The target is the flagella basal body P-ring formation protein FlgA from Burkholderiales.

Target sequence: MLDAAREVLDTRADREGWLEPQFEVVLQRPRTPLLPCRKPLAIEPVDTRQASRLRLAARCPDAEGWEQTFTLKATVSAKVAIAATAVPSGKALSDADVATERRDITSLPDAISDPATAVGQSSRRALRSGDVLRAAWLSAPVLVKRGDSVRIVAQRDGITVTVAGEAQESGARGAVVRVRNSGNGKVIRARVVDEGTVQPADL

Starting minibinder: SASYARARAAYAGFSDAELARLKRAFRAKFPDFSDDEIYRIMALGGALWNVLKGPGYLESEQLKRDVRNMEDFVDLFEVRRRR

The two are predicted to dock like this:
């Protein structure tokens, strides 16, 4: 049972990219020993969405077999990115703003482990020294600002055609923002692809 | 060629003479480009202008009026080859 729970957590840690994850797993229910089984138990996840409450089913395939659901509690720690200093909301994180430290992330499933993924982004809320960086707080850098002169580019068949435009909204890479061609064109939807550069969303 | 066919289709409202006139304007601005590349520019540029001016612009009388000022129309484009 505990080995199966650790495998579930290991798989999740790989998917989430957690660095140096450590798990402590305790069986909560039932508290009695498993019933005897001559054949190897079949263990299947029932509900593993929360590490703090894992539910697994053990099935004995013997002729007089049985099936029993188990509830386990796990705590998860990993090396994570933390704010090395106070960082105002909206400020882009530098390498100096981020450090790595081991923290309990059992209740922080969106904690960022690799500091490299946080550098260059900004937090929607002010960070204090020691705060764990969470994906939910971070935003990509703004590459196009409202009022900016931008290049509206189209590329096809080895040819790139560019016309001038003006951004009507701010956006980060991948955001769809409104832009206008040279003040006299209609407002169109365009995707931010680089600093000062957009592609029409509908082309 | 496939590039000509795409350009011809993109400017379906143009007579052959009108399309030839538009091609000459693009060639005058981009003299180092082959005919095939000019047709690609015309097709892609037309599609971009259709987005910028509104659906149906590429088949409209408004496009034809705009290209009557060929130098001004073509000057709005910046074009480069992929290396």
């Amino acid at each position: 049972m505990l080995d199966a729970a650790r495998e579930v957590l290991d798989t999740r840690a790989d998917r989430e990219g957690w660095l140096e994850p450590q798990f402590e797993v305790v069986l909560q229910r039932p508290r009695t020993p498993l019933l005897p089984c001559r054949k190897p138990l079949a263990i299947e996840p029932v509900d593993t969405r929360q590490a703090s409450r894992l539910r697994l089913a053990a099935r004995c395939p013997d002729a007089e077999g049985w099936e029993q659901t188990f509830t386990l509690k796990a705590t998860v720690s990993a090396k994570v990115a933390i704010a090395a200093t106070a960082v105002p909301s909206g400020k882009a994180l530098s390498d100096a703003d981020v450090a790595t430290e081991r923290r309990d992330i059992t209740s922080l499933p969106d904690a960022i482990s690799d500091p490299a993924t946080a550098v260059g982004q900004s937090s929607r809320r002010a960070l204090r020294s020691g705060d764990v960086l969470r994906a939910a707080w971070l935003s990509a850098p703004v590459l196009v600002k409202r009022g900016d002169s931008v290049r509206i580019v189209a590329q096809r068949d080895g040819i790139t055609v560019t016309v001038a435009g003006e951004a009507q909204e701010s956006g980060a890479r991948g955001a769809v923002v409104r832009v206008r061609n040279s003040g006299n064109g209609k407002v169109i939807r365009a995707r931010v692809v680089d600093e000062g550069t957009v592609q029409p969303a509908d082309l | 060629s496939a590039s000509y066919a795409r350009a011809r289709a993109a400017y379906a409202g143009f007579s052959d003479a009108e399309l030839a006139r538009l091609k000459r304007a693009f060639r005058a601005k981009f003299p180092d480009f082959s005919d095939d590349e000019i047709y690609r520019i015309m097709a892609l540029g037309g599609a971009l202008w259709n987005v910028l001016k509104g659906p149906g612009y590429l088949e409209s009388e408004q496009l034809k009026r705009d290209v009557r000022n060929m130098e001004d129309f073509v000057d709005l484009f910046e074009v480069r080859r992929r290396r």

All structures and binding changes described here are computational predictions, not experimental observations.

## Trial 1: Val51 and Glu78

The starting design, our first reference, receives phenylalanine in place of Val51 and tyrosine in place of Glu78. Val51, on helix 3, rests against the target's Ile188 and Leu203, while Glu78, in the binder's strand, pairs backbone to backbone with the target's Thr162. Together the substitutions are predicted to impair binding. Phe51 additionally reaches the target's Pro200 and Asp202, and Tyr78 keeps the pairing and leans on Thr162, so the rings may carry a cost in fit that outweighs their extra contact.

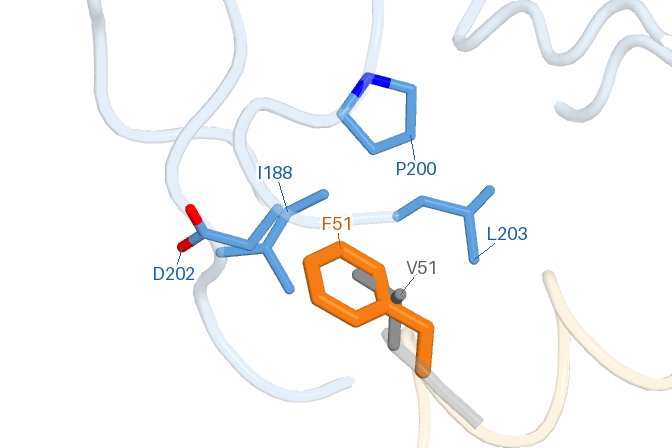
Phenylalanine (orange) in place of Val51 (gray), with the target's Ile188, Pro200, Asp202 and Leu203 (blue). Here and below, any dashes link polar atoms that lie close in one sampled model; only those that persist from model to model count as bonds in the text.

## Trial 2: Leu76

Glutamine goes in place of Leu76, a helix 5 residue that only grazes the target's Thr162 and Val163. Predicted binding is essentially unchanged, and the reference stays. Glutamine makes the same glancing contact, suggesting that this position need not be hydrophobic.

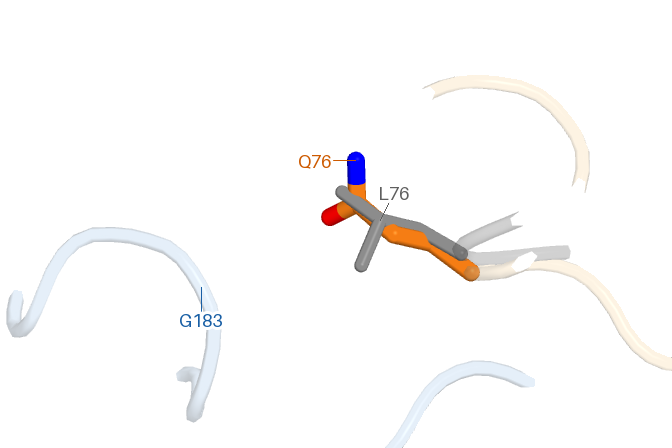
Glutamine in place of Leu76, with the target's Gly183.

## Trial 3: Ile41 and Leu44

Helix 3 takes leucine in place of Ile41 and lysine in place of Leu44. Ile41 touches the target's Ile159, and Leu44 lies across a target hairpin, meeting Ala154, Gln155, Arg156, Ile159 and Val161. The pair is predicted to impair binding severely. No reliable bound arrangement emerges. Burying a positive charge near Arg156 is a plausible cause, though the lysine is not tested alone.

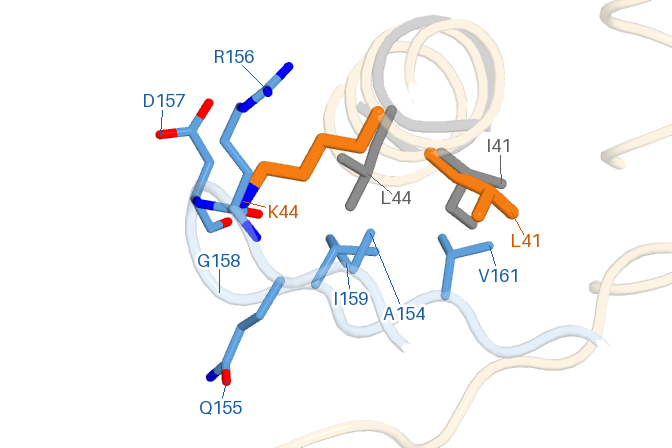
Lysine in place of Leu44 and leucine in place of Ile41, overlaid on the reference pose beside the target's Ala154 to Ile159 and Val161.

## Trial 4: Leu48

A turn further along the helix, glutamate goes in place of Leu48, which sits against the target's Val163 and Pro200. This is predicted to impair binding greatly. The binder can no longer be placed with confidence, probably because this nonpolar patch cannot compensate a carboxylate for the water it would shed.

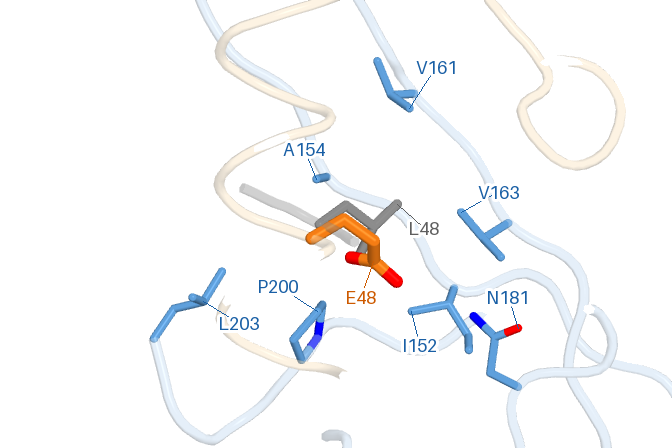
Glutamate in place of Leu48, among target residues including Ile152, Val163, Pro200 and Leu203.

## Trial 5: Glu37 and Trp49

This variant has valine in place of Glu37, which lies against the target's Ile159, and asparagine in place of Trp49, which brushes the target's Asn181. The combination is predicted to impair binding. Val37 hardly reaches Ile159, and Asn49 has no persistent partner. Both are relatively poor helix formers, so helix 3 may also be less stable.

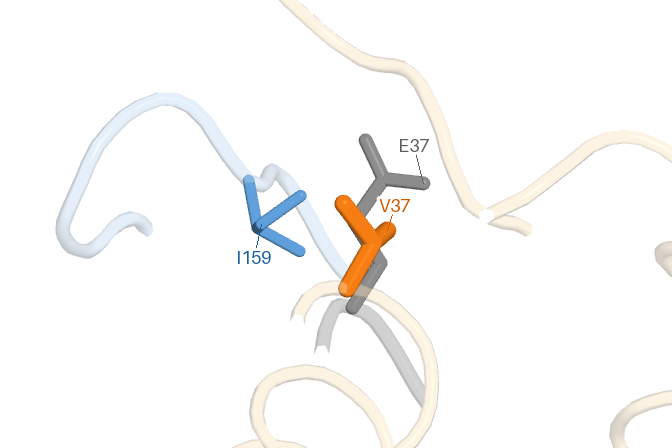
Valine in place of Glu37, beside the target's Ile159.

## Trial 6: Val51 and Arg65

Next come isoleucine in place of Val51, beside the target's Ile188 and Leu203, and glutamate in place of Arg65, a helix 4 residue with no lasting target contact. They are predicted to impair binding. Ile51 adds a contact with the target's Pro200, so the cause is not obvious. Extra bulk may be unwelcome here, or the charge reversal may unsettle the binder.

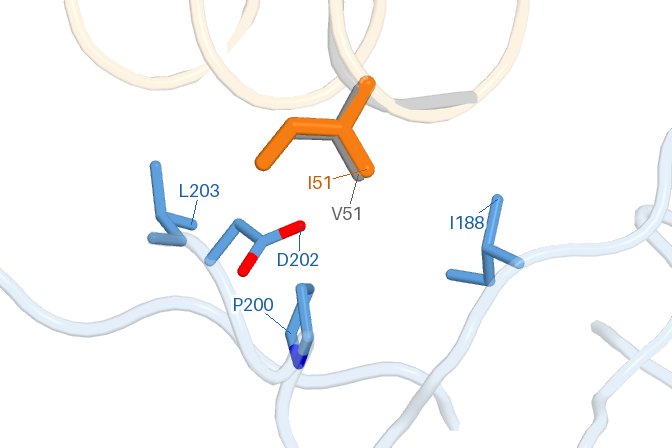
Isoleucine in place of Val51, with the target's Ile188, Pro200, Asp202 and Leu203.

## Trial 7: Lys53 and Leu76

Histidine goes in place of Lys53, on helix 3, and valine in place of Leu76. Both old residues only skim the target, the lysine at Asn184 and the leucine at Thr162 and Val163. The pair is predicted to improve binding, and this variant becomes the reference. His53 lies against Asn184 and hydrogen bonds to it, also making a backbone hydrogen bond with the target's Lys186, while Val76 stays peripheral. That polar anchoring is a likely explanation, although neither substitution is isolated.

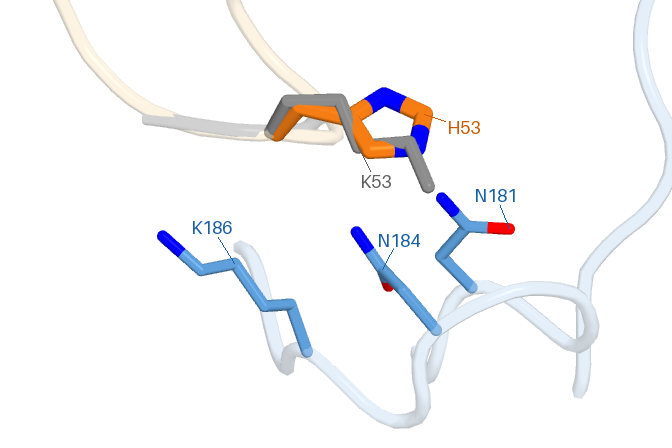
Histidine in place of Lys53, with the target's Asn181, Asn184 and Lys186.

## Trial 8: Leu63 and Val76

The binder takes phenylalanine in place of Leu63, on helix 4 and without a regular target partner, and glutamine in place of Val76, at the fringe of the target's Thr162 and Val163. These are predicted to improve binding, and both are carried forward in the reference. Neither new residue engages the target more than its predecessor, so the contacts leave the gain unexplained.

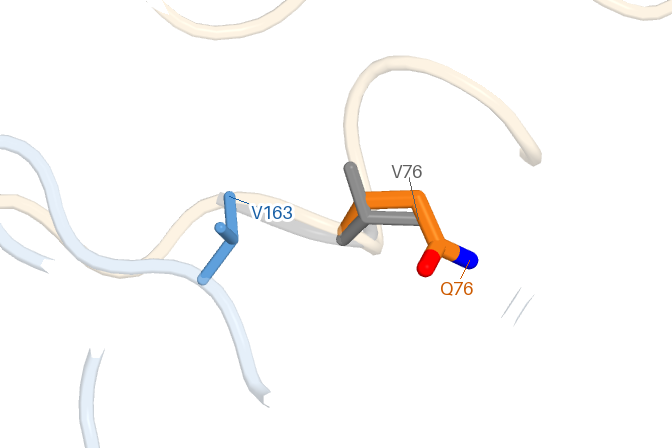
Glutamine in place of Val76, near the target's Val163.

## Trial 9: Phe33

Isoleucine goes in place of Phe33, a loop residue whose ring rests on the target's Ile159. This one substitution is predicted to impair binding sharply. Ile33 loses steady contact with the target, suggesting that hydrophobicity is not enough without the ring's reach.

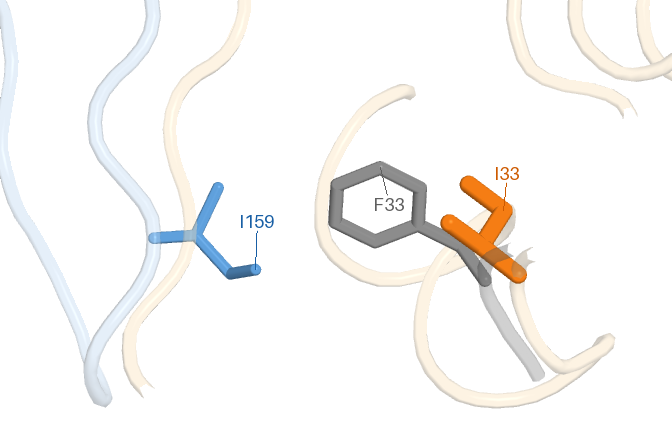
Isoleucine in place of Phe33, with the target's Ile159.

## Trial 10: Phe77 and Glu78

Here the binder has isoleucine in place of Phe77, a loop residue covering the target's Val161 and Val163, and leucine in place of Glu78, the backbone partner of the target's Thr162. The changes are predicted to impair binding. The binder shifts, with Ile77 retaining only Val161 and Leu78 pairing with the target's Thr160 instead. The ring may help hold the strand in register, though either substitution could cause the slip.

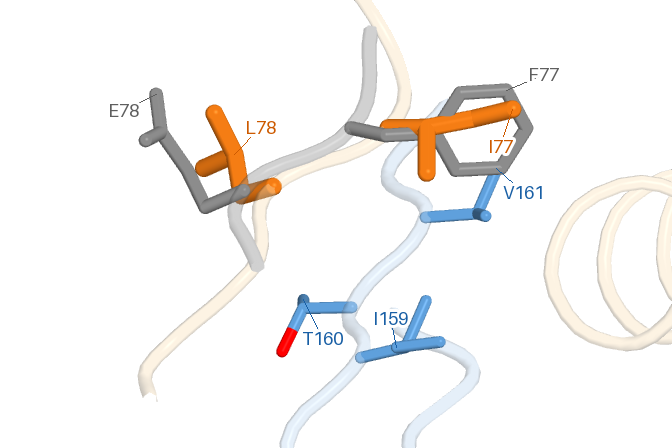
Isoleucine in place of Phe77 and leucine in place of Glu78, with the old binder overlaid on the new pose beside the target's Ile159, Thr160 and Val161.

## Trial 11: Phe33 and Glu78

Arginine in place of Phe33 accompanies glutamine in place of Glu78, at positions that meet the target's Ile159 and Thr162 respectively. Together they are predicted to impair binding heavily. Gln78 preserves the backbone hydrogen bond, whereas Arg33 scarcely meets Ile159. As in trial 9, loss of the aromatic contact is the likely problem.

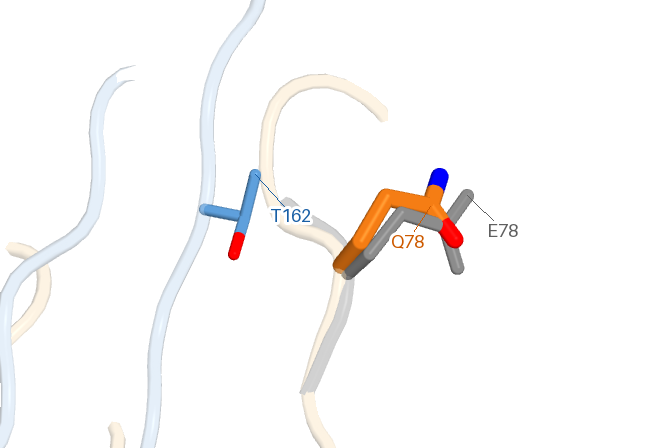
Glutamine in place of Glu78, with the target's Thr162.

## Trial 12: Leu44 and Glu78

Tyrosine goes in place of Leu44, on the face of the target hairpin, and histidine in place of Glu78, opposite the target's Thr162. This pairing is predicted to impair binding severely. There is no trustworthy complex to inspect, but tyrosine may be too large for the space leucine fills.

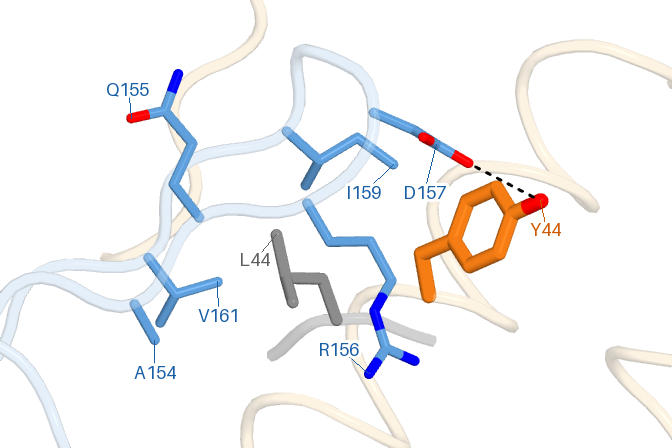
Tyrosine in place of Leu44, with target residues including Ala154, Arg156, Ile159 and Val161.

## Trial 13: Leu44 and Arg82

The substitutions are arginine in place of Leu44, over the hairpin, and leucine in place of Arg82, which touches the target's Gly158 and shares a backbone hydrogen bond with it. They are predicted to impair binding greatly. The binder moves, Arg44 meets only the target's Asp157 and Ile159, and Leu82 loses the hydrogen bond. As with lysine, a long charged side chain seems unable to occupy the leucine's site.

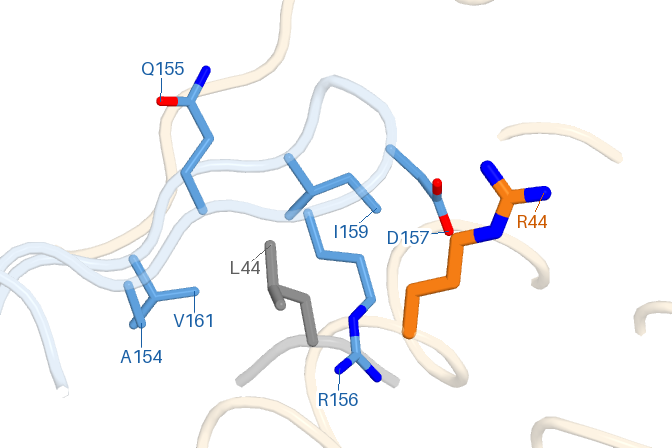
Arginine in place of Leu44, with target residues including Arg156, Asp157 and Ile159.

## Trial 14: Leu44

The sole change is glutamine in place of Leu44, whose hairpin contacts include the target's Ala154, Ile159 and Val161. It is predicted to impair binding. Gln44 hydrogen bonds to the backbones of Ala154 and Ile159 and still touches the target's Arg156 and Val161. Those bonds apparently do not repay the loss of hydrophobic burial.

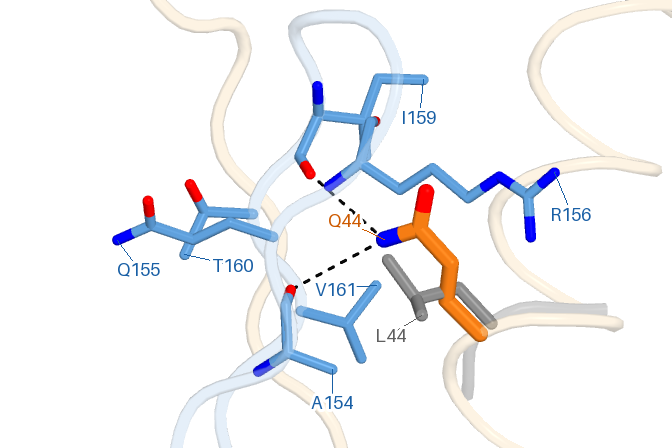
Glutamine in place of Leu44, with target residues including Ala154, Arg156, Ile159 and Val161.

## Trial 15: Ala47

Methionine goes in place of Ala47, a helix 3 residue just within reach of the target's Leu203. The longer side chain is predicted to impair binding. Met47 settles against Leu203 while the binder's Leu48 loses it, so methionine may simply displace a useful contact. The binder's Arg6 also comes near the target's Arg156, possibly adding repulsion.

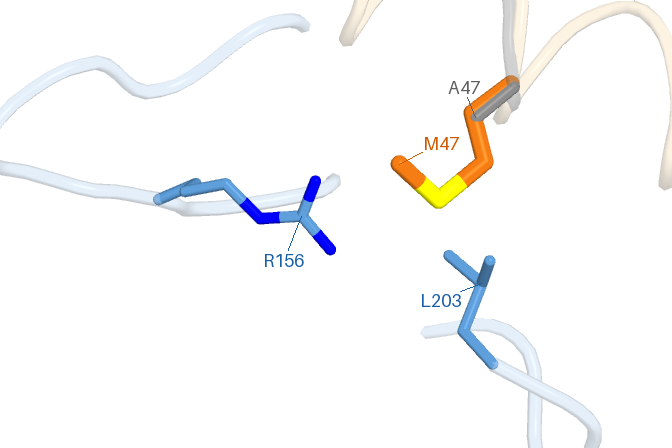
Methionine in place of Ala47, with the target's Arg156 and Leu203.

## Trial 16: Leu44 and Arg82

This variant carries isoleucine in place of Leu44, on the hairpin, and glycine in place of Arg82, beside the target's Gly158. Binding is predicted to stay about the same, so the reference is kept. Ile44 retains most of the hairpin contacts, and Gly82 keeps the backbone bond to Gly158 while adding one to the target's Thr160. Unless the effects cancel, a similar aliphatic residue seems to suffice at 44, and the backbone at 82.

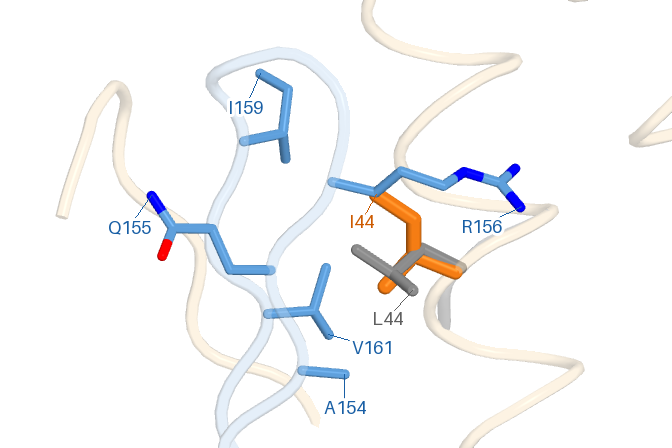
Isoleucine in place of Leu44, with the target's Ala154, Gln155, Arg156, Ile159 and Val161.

## Trial 17: Trp49

Leucine goes in place of Trp49, which in the current reference leans on the target's Val163. The substitution is predicted to improve binding and joins the reference. Leu49 has no sustained target contact, so the interface offers no direct explanation. Leucine favors helices, unlike the asparagine of trial 5, and may suit the binder's own fold better.

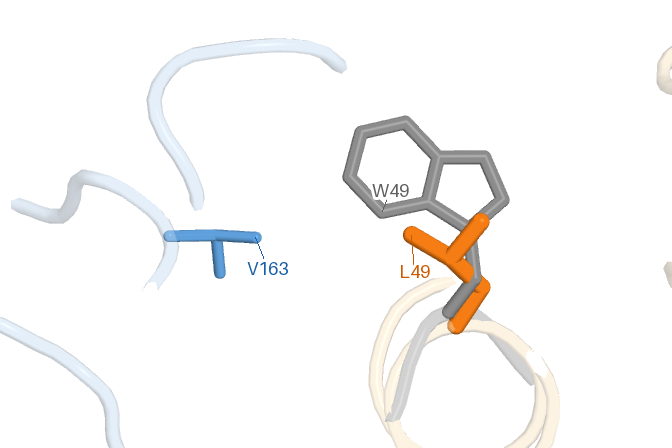
Leucine in place of Trp49, with the target's Val163.

## Trial 18: Glu37 and Phe77

The binder receives leucine in place of Glu37, now only brushing the target's Ile159, and glutamine in place of Phe77, which covers the target's Val161 and Val163. The two are predicted to impair binding strongly. Leu37 gains contact with Ile159 as the binder's Phe33 loses it, and Gln77 merely skims the target strand. Losing either aromatic contact could contribute.

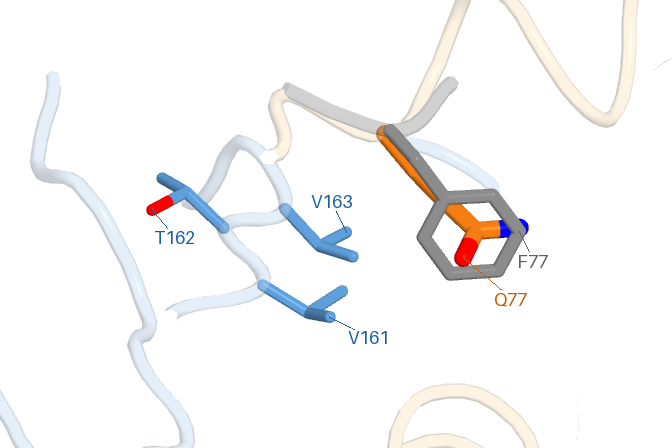
Glutamine in place of Phe77, with the target's Val161, Thr162 and Val163.

## The best design and what FlgA wants

The best design comes from trial 17 and is predicted to bind far better than the start. It has leucine in place of Trp49, histidine in place of Lys53, phenylalanine in place of Leu63 and glutamine in place of Leu76.

Final sequence: SASYARARAAYAGFSDAELARLKRAFRAKFPDFSDDEIYRIMALGGALLNVLHGPGYLESEQFKRDVRNMEDFVDQFEVRRRR

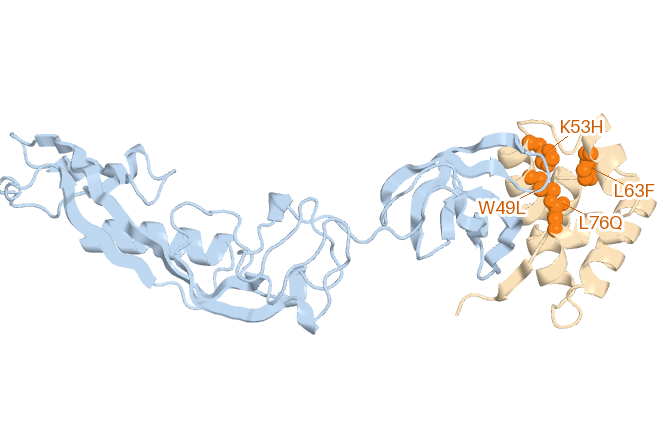
The final complex, with the target pale blue, the binder pale orange and side chains that differ from the start as orange spheres.

The predictions favor an aliphatic face on binder helix 3. That means leucine, or perhaps isoleucine, at 44 against the target hairpin, Leu48 against the target's Ala154, Val163, Pro200 and Leu203, and a compact Val51 beside Leu203. The binder's Leu52, never varied, extends this face to the target's Ile152 and Ile188. Phenylalanines are preferred at binder positions 33 and 77, covering the target's Ile159, Val161 and Val163.

Around this core, the favored design pairs the backbones of its residues 78, 80 and 82 with the target's Thr162, Thr160 and Gly158. Its His53 hydrogen bonds to the target's Asn184, while its Arg6 and Arg40, also never varied, hold the target's Asp157 through a salt bridge and a bond to its backbone.

The predictions argue against charged or polar residues in the core, replacing either interface phenylalanine, and added bulk at binder position 47 and possibly at 44 and 51. Extra contacts alone are a poor guide to predicted binding, especially when they come at a neighbor's expense.